The starting design is a 122-residue nanobody set against a eukaryotic fatty acid-binding protein, resting mainly on one helix and the loops around it.

Target: MSDGFVGDYNLVTSENFDDFLKALGVGMILRKTAGALKPSFHVAKDGEDAFTFKSVSTFKTTEIKFKLGEEFEQKRMDGVLCKCVITKDGNKFIEEQKSDPPAKIVREFNGDELKIVCTCKDAVATRIYKRATK

Starting nanobody: QVQLQESGGGLVQAGGSLRLSCAASGTFFIIEGMGWYRQAPGKERELVAGIVESGIKIYADSVKGRFTISRDNAKNTVYLQMNSLKPEDTAVYYCAVDPTYPRPNRKNPDYWGQGTQVTVSS

Computed backbone of the complex, before any changes:
Amino acid sequence: MSDGFVGDYNLVTSENFDDFLKALGVGMILRKTAGALKPSFHVAKDGEDAFTFKSVSTFKTTEIKFKLGEEFEQKRMDGVLCKCVITKDGNKFIEEQKSDPPAKIVREFNGDELKIVCTCKDAVATRIYKRATK
Amino acid sequence: QVQLQESGGGLVQAGGSLRLSCAASGTFFIIEGMGWYRQAPGKERELVAGIVESGIKIYADSVKGRFTISRDNAKNTVYLQMNSLKPEDTAVYYCAVDPTYPRPNRKNPDYWGQGTQVTVSS
């Protein structure tokens, strides 16, 4: 019923993403490759507190399946494994990546807009997606 | 630690060709990305071409269609075939690699070669 997050989104704008990836320790070729791409983002609801987030690009497809508040492990684009927890606050999904350095990804859904803010150390990236039209 | 050995630079007439190569050695798990940047006098270092382990390639607009990047994963070697060279391609070309390790690494993974001069005469 309240499944307004579910669907497909396409990247429209990206600011400071290279700085965020550099702060994570991602290498210069990989972050330039990632920065040149316009991935799509896909949200599915798998249960009451269970979701699938999928990012699709020509470089990589990444997929995480999670339950809110439950720790899970994911593999970063550079192959580094990290433990993560995602919680929900209204229309925001808040991801805490328990890595060294730690990172935070806040995904805020407002109608047709998805705003993703990525934070690591002093780097803050903002990426805006819009719901895909069919 | 990663060590890079570049070769293939030199002096060539406009319209000519050069092939750059760069072999990576040292202690690492795999090399995710390999490629080249270049720096002309008075300009900032800019990406020329990159290739990731899976074979996905990226090119600067200024070289697209003239330069071809490739890699040999078994030898950890990246190649840049430069055709139809122009005087504006004159620069120091730097090999760049993205090694990975089994554990998270907090250090900046920017690994550069010493650079090789490419000079294109008119």

The structures and binding effects described here all come from computation, not measurement. Numbering is sequential along each chain, with no antibody scheme applied.

The binder's Tyr37, Ala96, Asp110 and Trp112 surround target Met28, while its Asp98 hydrogen-bonds to the backbone of target Met28, Ile29 and Leu30. Binder Glu32 lies against target Leu30, and Asp110 forms a salt bridge with target Arg31. The binder's Leu47, Val52 and Ile58 together cover target Lys32, Thr33 and Phe59. In CDR3, Pro104 meets target Val80, and Pro109 meets the loop preceding the helix. Each mutant is made from, and compared with, the best design so far, called the parent.

## Mutant 1: p.Tyr111Lys

Binder Tyr111, in CDR3, only grazes target Met28. With lysine there, predicted binding is essentially unchanged, and the parent stays. The lysine is just as peripheral, which suggests that the aromatic ring contributes little.

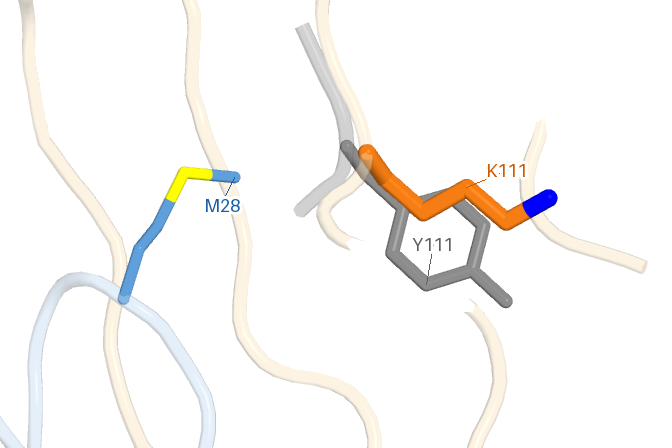
The p.Tyr111Lys change beside target Met28, with the old side chain in gray, the new one in orange and the target in blue. Dashes in these pictures mark polar contacts in a single prediction; the text counts only contacts that most of the models share.

## Mutant 2: p.Ile56Thr

Threonine replaces CDR2 Ile56, which brushes target Thr58 and Phe59. Predicted binding stays about level, so the change is not kept. Thr56 settles against target Phe59 and binder Val52 reaches target Leu30, but the extra contact brings no evident benefit.

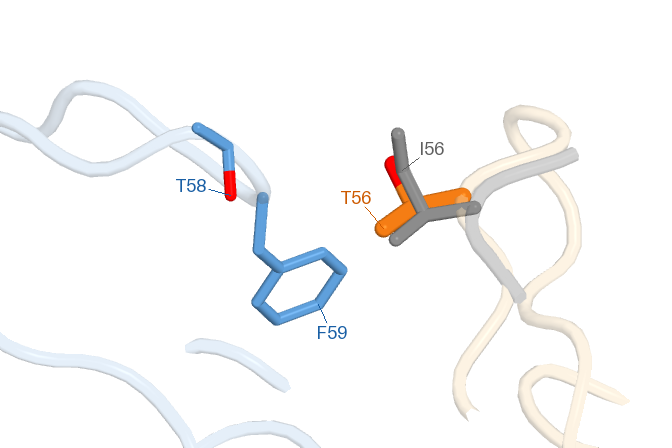
The p.Ile56Thr change with target Thr58 and Phe59.

## Mutant 3: p.Ala96Trp

Ala96, at the base of CDR3, touches target Met28 and here becomes tryptophan. Predicted binding is weaker, and alanine stays. The indole still meets Met28 and some contacts appear elsewhere, but binder Asp98 loses its packing against target Leu30, as does binder Asp110 against Met28. The bulky ring probably disturbs the fit around the helix.

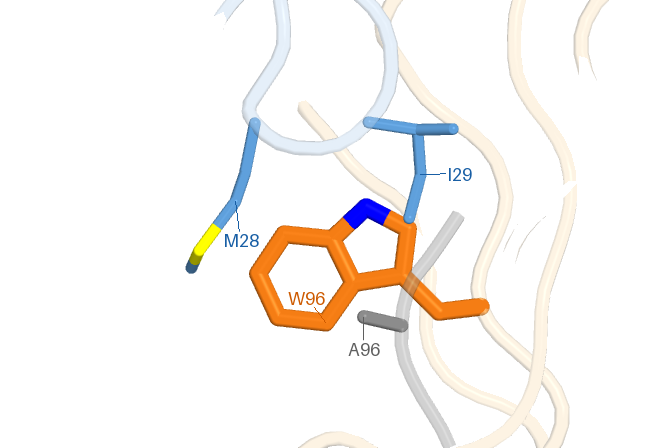
The p.Ala96Trp change with target Met28 and Ile29.

## Mutant 4: p.Pro109Thr

CDR3 Pro109 lies along target Gly25, Val26 and Gly27. Exchanging it for threonine makes no appreciable difference to predicted binding, and the parent is retained. Thr109 has no lasting contact with the target, so the proline's packing appears dispensable.

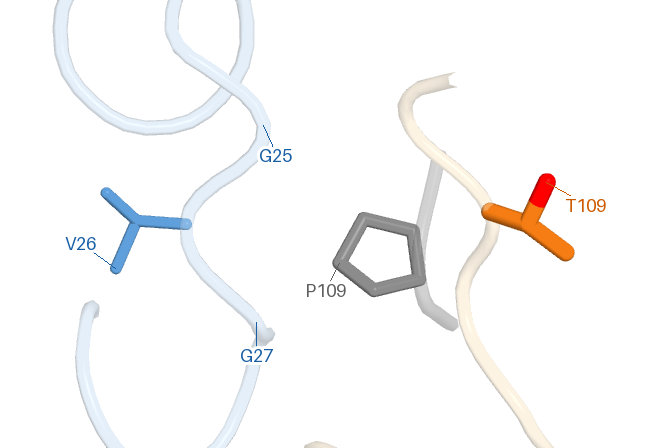
The p.Pro109Thr change beside target Gly25, Val26 and Gly27.

## Mutant 5: p.Gly33Ala

This change adds a methyl group to CDR1 Gly33, which scarcely reaches target Ile29. Predicted binding is much the same, and glycine remains. Ala33 contacts target Ile29 and Leu30, and binder Tyr37 and Ala96 also pick up Ile29, while binder Val52 leaves target Thr33. The gains and the loss may offset each other.

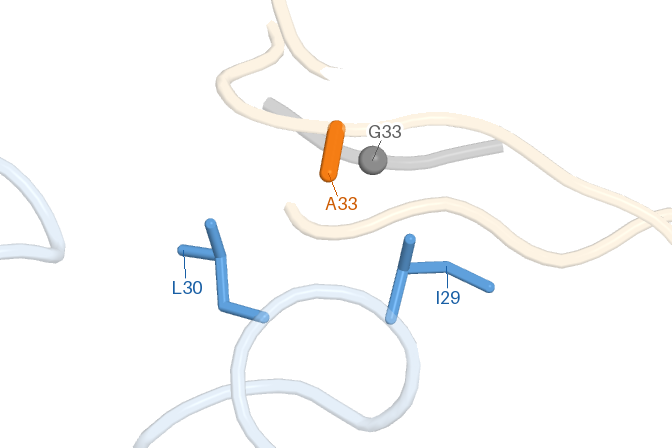
The p.Gly33Ala change with target Ile29 and Leu30.

## Mutant 6: p.Val52Ile

CDR2 Val52 rests on target Thr33 and Phe59. Lengthening it to isoleucine leaves predicted binding about where it was, so the parent stands. Ile52 keeps Phe59 but not Thr33, and binder Ile56 joins it on the ring. Either branched hydrophobic side chain seems to serve.

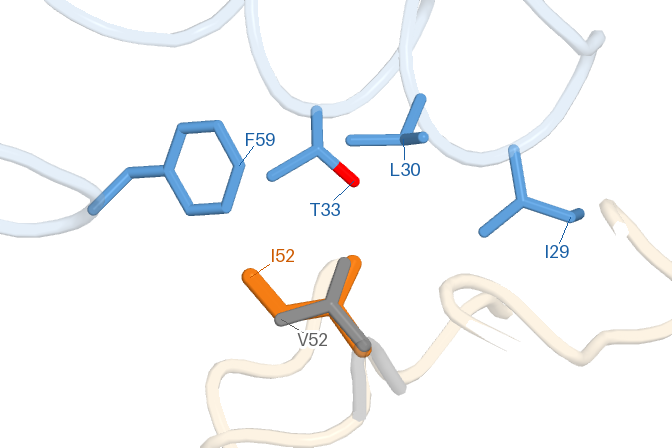
The p.Val52Ile change among target Ile29, Leu30, Thr33 and Phe59.

## Mutant 7: p.Asp98Val

Valine replaces CDR3 Asp98, which sits against target Gly27, Ile29 and Leu30 and hydrogen-bonds to the helix backbone. Predicted binding is far weaker, and the change is dropped.

Val98 retains only the Leu30 contact, and binder Asp110 and Trp112 come away from target Met28. The first turn of a helix exposes backbone NH groups that a carboxylate can cap and valine cannot. Losing that cap is the likely cost.

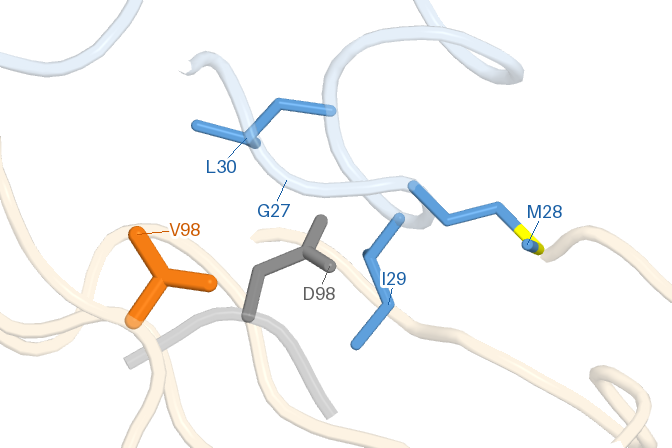
The p.Asp98Val change at target Gly27, Met28, Ile29 and Leu30.

## Mutant 8: p.Ile51Pro and p.Arg106Lys

CDR2 Ile51 lightly touches target Ile29, while CDR3 Arg106 has no consistent partner. Changing them to proline and lysine gives much weaker predicted binding, and neither is kept.

The nanobody takes a different pose, with Pro51 on target Thr33 and Lys106 near the similarly charged target Arg76. Proline may distort the backbone leading into CDR2, and repulsion may contribute, but the two effects cannot be separated.

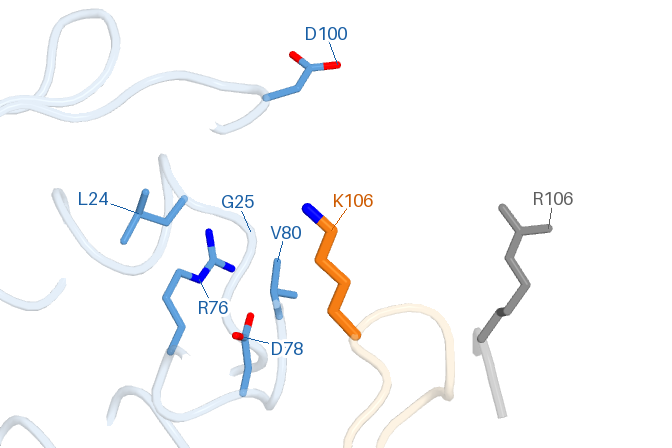
The p.Arg106Lys change, with the old binder laid onto the new pose, near target residues including Arg76, Asp78 and Asp100.

## Mutant 9: p.Asp98Glu and p.Thr100Ile

In CDR3, the helix-capping Asp98 becomes glutamate, and Thr100, which grazes target Asp78, becomes isoleucine. Predicted binding is stronger, and this mutant becomes the parent.

Glu98 preserves the backbone hydrogen bonds, and Ile100 lies against target Asp78. The pose shifts, bringing binder Glu32 to target Phe59, Leu47 to target Met28 and Ile56 to target Thr33. Binder Ile58 releases Thr33, and binder Asp110 and Trp112 release Met28. A longer cap and a larger nonpolar neighbor may seat the loop better, though this pair alone cannot apportion the credit.

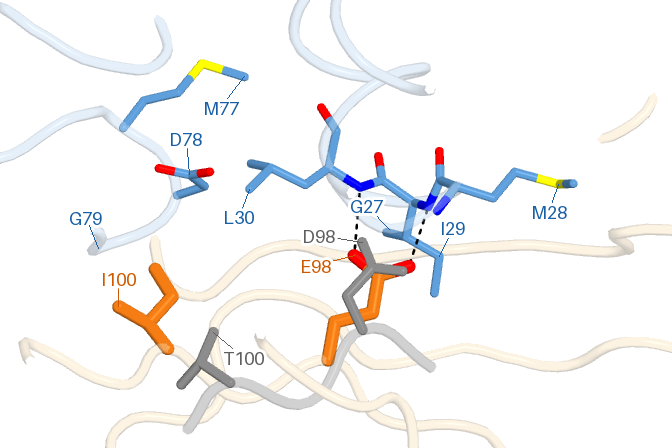
The p.Asp98Glu and p.Thr100Ile changes with target Gly27 to Leu30 and Met77 to Gly79.

## Mutant 10: p.Val52Ser

Binder Val52, still against target Thr33 and Phe59, now becomes serine. The result is far weaker predicted binding, so valine stays. Ser52 holds Thr33 but loses Phe59. Since isoleucine did the reverse in the earlier parent and was tolerated, hydrophobic cover of the phenyl ring is probably what matters.

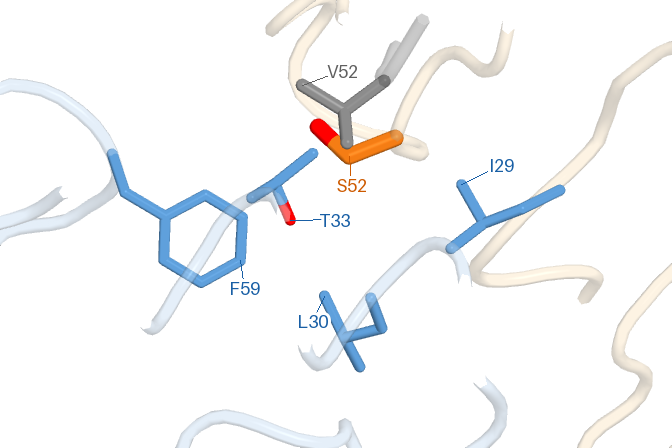
The p.Val52Ser change among target Ile29, Leu30, Thr33 and Phe59.

## Mutant 11: p.Gly33Asp and p.Gly35Arg

Two CDR1 glycines, each just within reach of target Ile29, receive charged side chains. Predicted binding becomes much weaker, and both changes are discarded.

Both new residues contact Ile29, and Arg35 also meets target Met28. The pose moves: binder Tyr37 loses Met28, and binder Glu32 loses target Phe59 and the salt bridge it makes to target Lys60 in the parent. Alanine was tolerated at binder position 33, so greater bulk or charge against this nonpolar surface is the likely trouble, from either change or both.

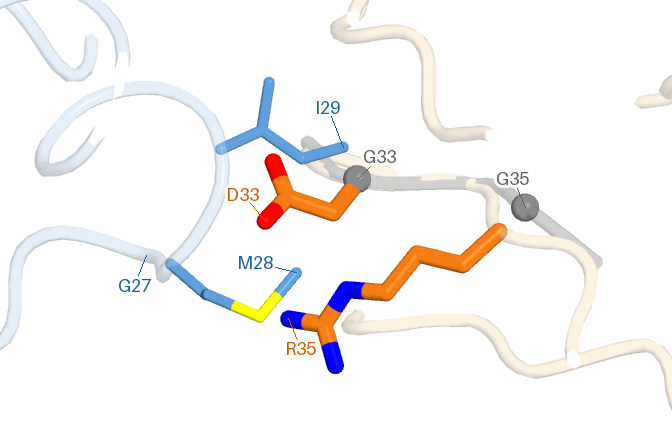
The p.Gly33Asp and p.Gly35Arg changes by target Gly27, Met28 and Ile29, with the old binder laid onto the new pose.

## Mutant 12: p.Asn105Ser

CDR3 Asn105 skims target Val80, Leu81 and the stretch from Lys98 to Asp100. With serine, predicted binding is comparable, and the parent is kept. Ser105 makes no stable contact. Binder Pro102 gains a backbone hydrogen bond to target Leu81 and Pro104 meets target Val80, perhaps compensating for binder Ile100 leaving target Asp78.

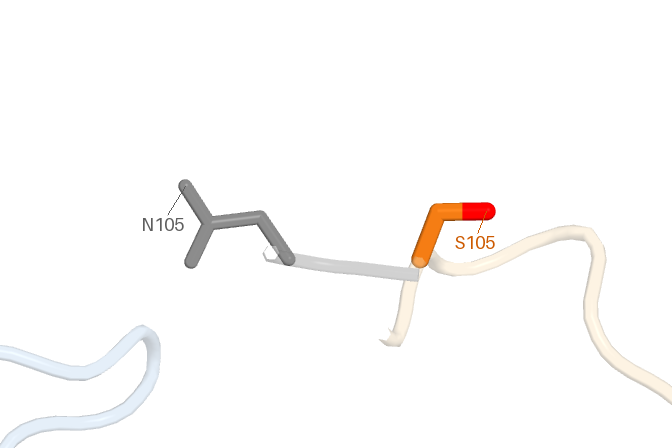
The p.Asn105Ser change, with the old binder laid onto the new pose and no target residue near enough to draw.

## Mutant 13: p.Tyr101Glu

Glutamate replaces CDR3 Tyr101, which has only a glancing contact with target Gly79. Predicted binding comes out stronger, and the change is carried into a new parent.

Glu101 is no more engaged with Gly79 than the tyrosine was, although binder Lys107 gains contact with target Val26. The residue's own contacts do not explain the result; an effect on loop conformation or longer-range electrostatics is possible.

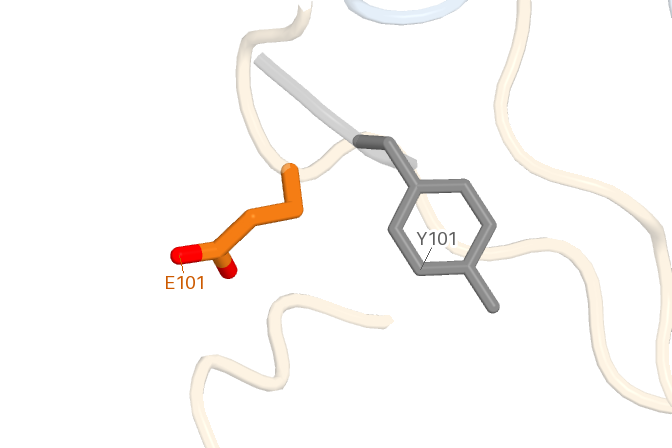
The p.Tyr101Glu change, with no target residue near enough to draw.

## Mutant 14: p.Gly33Ala and p.Asn105Arg

In this parent, binder Gly33 brushes target Ile29 and Leu30, and binder Asn105 makes main-chain hydrogen bonds with target Leu81 and Asp100. With alanine and arginine in their places, predicted binding is far weaker, and the pair is rejected.

Ala33 meets Ile29, but Arg105 loses those bonds and only grazes target Asp100. Binder Glu32, Ile100 and Pro102 also part from target Phe59, Asp78 and Leu81, respectively. Arginine unsettling CDR3 is the likelier cause, since the alanine alone was neutral, albeit in an earlier parent.

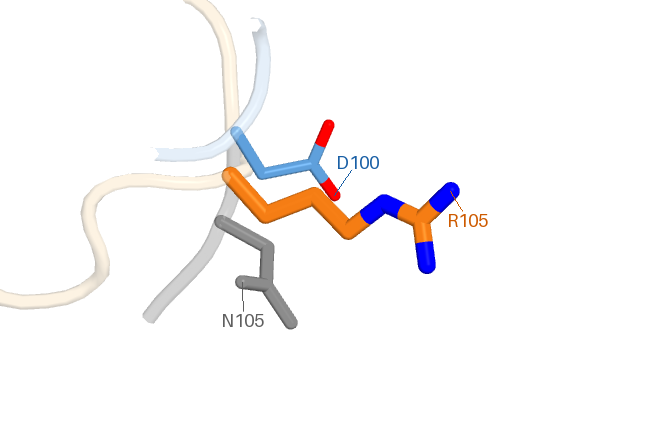
The p.Asn105Arg change near target Asp100, with the old binder laid onto the new pose.

## Mutant 15: p.Ile100Thr

Binder Ile100, lying against target Asp78, reverts to threonine. This makes predicted binding much weaker, so isoleucine is retained.

Thr100 hardly reaches target Asp78 and Gly79. Binder Arg106 gains a hydrogen bond to the Asp78 backbone, but main-chain bonds disappear between binder Arg103 and target Gly79 and Leu81, and between binder Asn105 and Leu81. The reversion isolates the isoleucine's importance in this parent, where it probably holds CDR3 in register with the target strand.

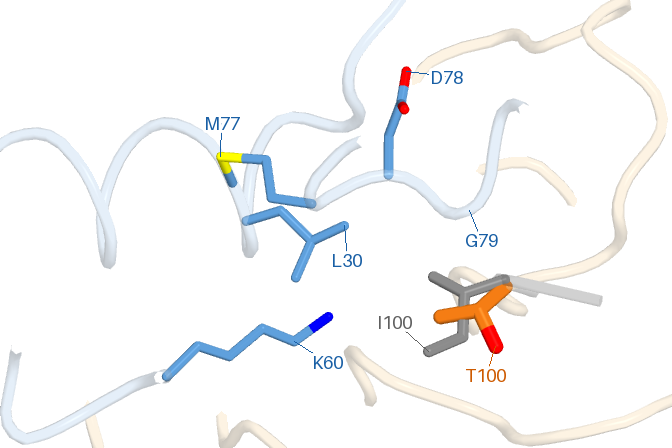
The p.Ile100Thr change with target Leu30, Lys60, Met77, Asp78 and Gly79.

## Mutant 16: p.Lys107Arg and p.Asn108Leu

CDR3 Lys107 contacts target Gly25, Val26 and Asp78, whereas its neighbor Asn108 has no settled contact. Arginine and leucine here give weaker predicted binding, and the parent stays.

Arg107 keeps those partners, adds target Val80 and hydrogen-bonds to the Gly25 and Asp78 backbones, while Leu108 remains unengaged. The richer contacts do not account for the outcome, and either change could be responsible.

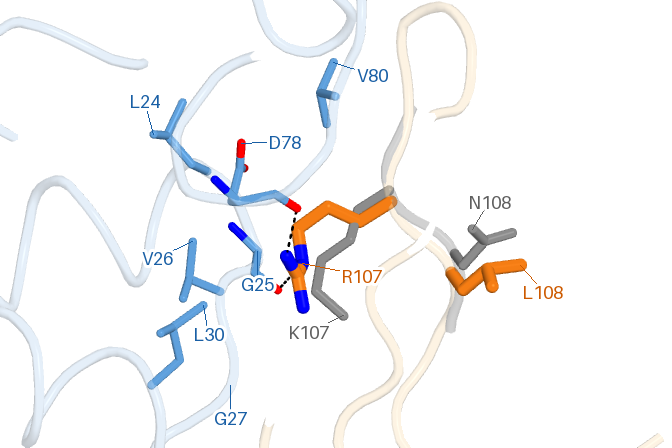
The p.Lys107Arg and p.Asn108Leu changes with target residues including Gly25, Val26, Asp78 and Val80.

## Mutant 17: p.Arg106Gly and p.Lys107Arg

Binder Arg106, now resting on target Asp100, becomes glycine, and Lys107, on target Gly25, Val26 and Asp78, becomes arginine. Predicted binding is weaker than the parent's, and neither change goes forward.

Neither new residue holds a contact, and binder Arg103 loses its main-chain bonds to target Gly79 and Leu81. Glycine may loosen the loop, although Arg107 is common to this mutant and the previous one and may carry its own cost.

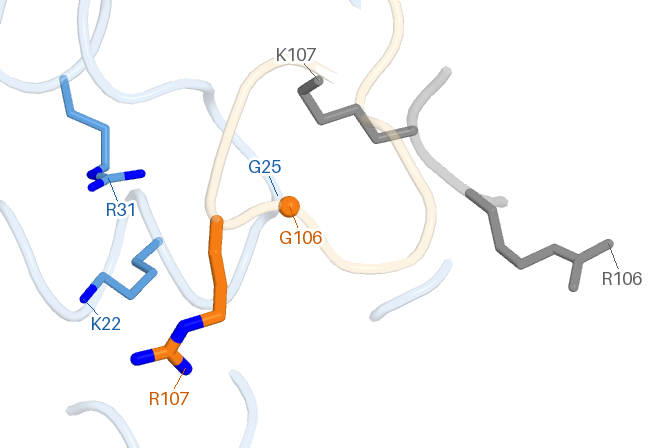
The p.Arg106Gly and p.Lys107Arg changes near target Lys22, Gly25 and Arg31, with the old binder laid onto the new pose.

## Mutant 18: p.Glu32Val and p.Glu98Arg

CDR1 Glu32 touches target Leu30 and Phe59 and pairs with target Lys60, while CDR3 Glu98 caps the helix. With valine and arginine substituted, predicted binding is far weaker, and the parent stands.

Val32 keeps only Leu30. Arg98 also touches Leu30, but its hydrogen bonding moves from the helix to the backbone of target Asp78. The pose shifts, and binder Arg103 unpairs from the target strand. Losing the cap would fit the earlier valine result at position 98, but the missing salt bridge may also count.

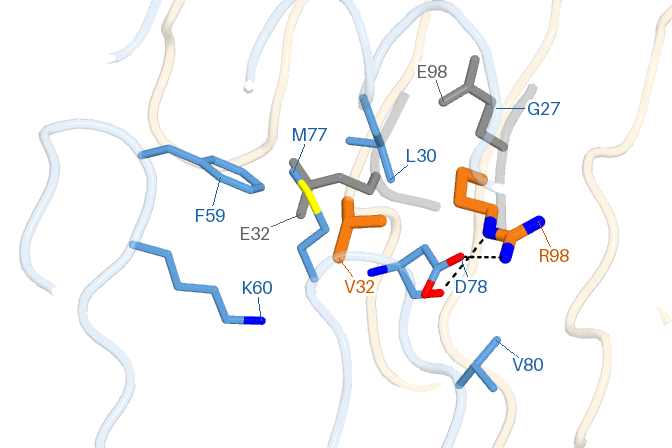
The p.Glu32Val and p.Glu98Arg changes with target residues including Leu30, Phe59, Lys60 and Asp78.

## The resulting design

The best design is mutant 13, carrying p.Asp98Glu, p.Thr100Ile and p.Tyr101Glu. Its predicted binding is far stronger than the starting design's, and its interface is modelled with confidence.

Final nanobody: QVQLQESGGGLVQAGGSLRLSCAASGTFFIIEGMGWYRQAPGKERELVAGIVESGIKIYADSVKGRFTISRDNAKNTVYLQMNSLKPEDTAVYYCAVEPIEPRPNRKNPDYWGQGTQVTVSS

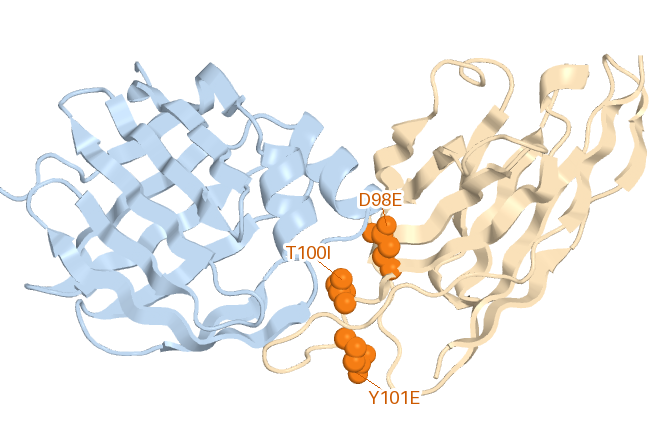
The whole final complex, with the target in pale blue, the binder in pale orange and the side chains that differ from the start as orange spheres.

## What this target wants

The predictions favor a carboxylate at binder position 98, facing the backbone of target Met28 to Leu30. Aspartate and glutamate both make these bonds, and their exchange was never tested alone. Also favored are a branched hydrophobic residue at binder position 52, against target Phe59, and isoleucine at binder position 100, against target Asp78. That isoleucine appears to support the main-chain pairing of binder Arg103 and Asn105 with the target strand around Leu81. Glutamate is preferred to tyrosine at binder position 101 for unclear reasons, and binder Glu32 is a plausible partner to keep for target Lys60.

The predictions disfavor removing the helix cap, putting a small polar residue at binder position 52, or crowding target Met28 and Ile29 with bulky or charged side chains. Paired changes involving binder positions 105 to 108 also fare poorly, though individual blame is uncertain. Extra contacts alone are a poor guide: the favored design holds the helix end, the phenylalanine and the strand together.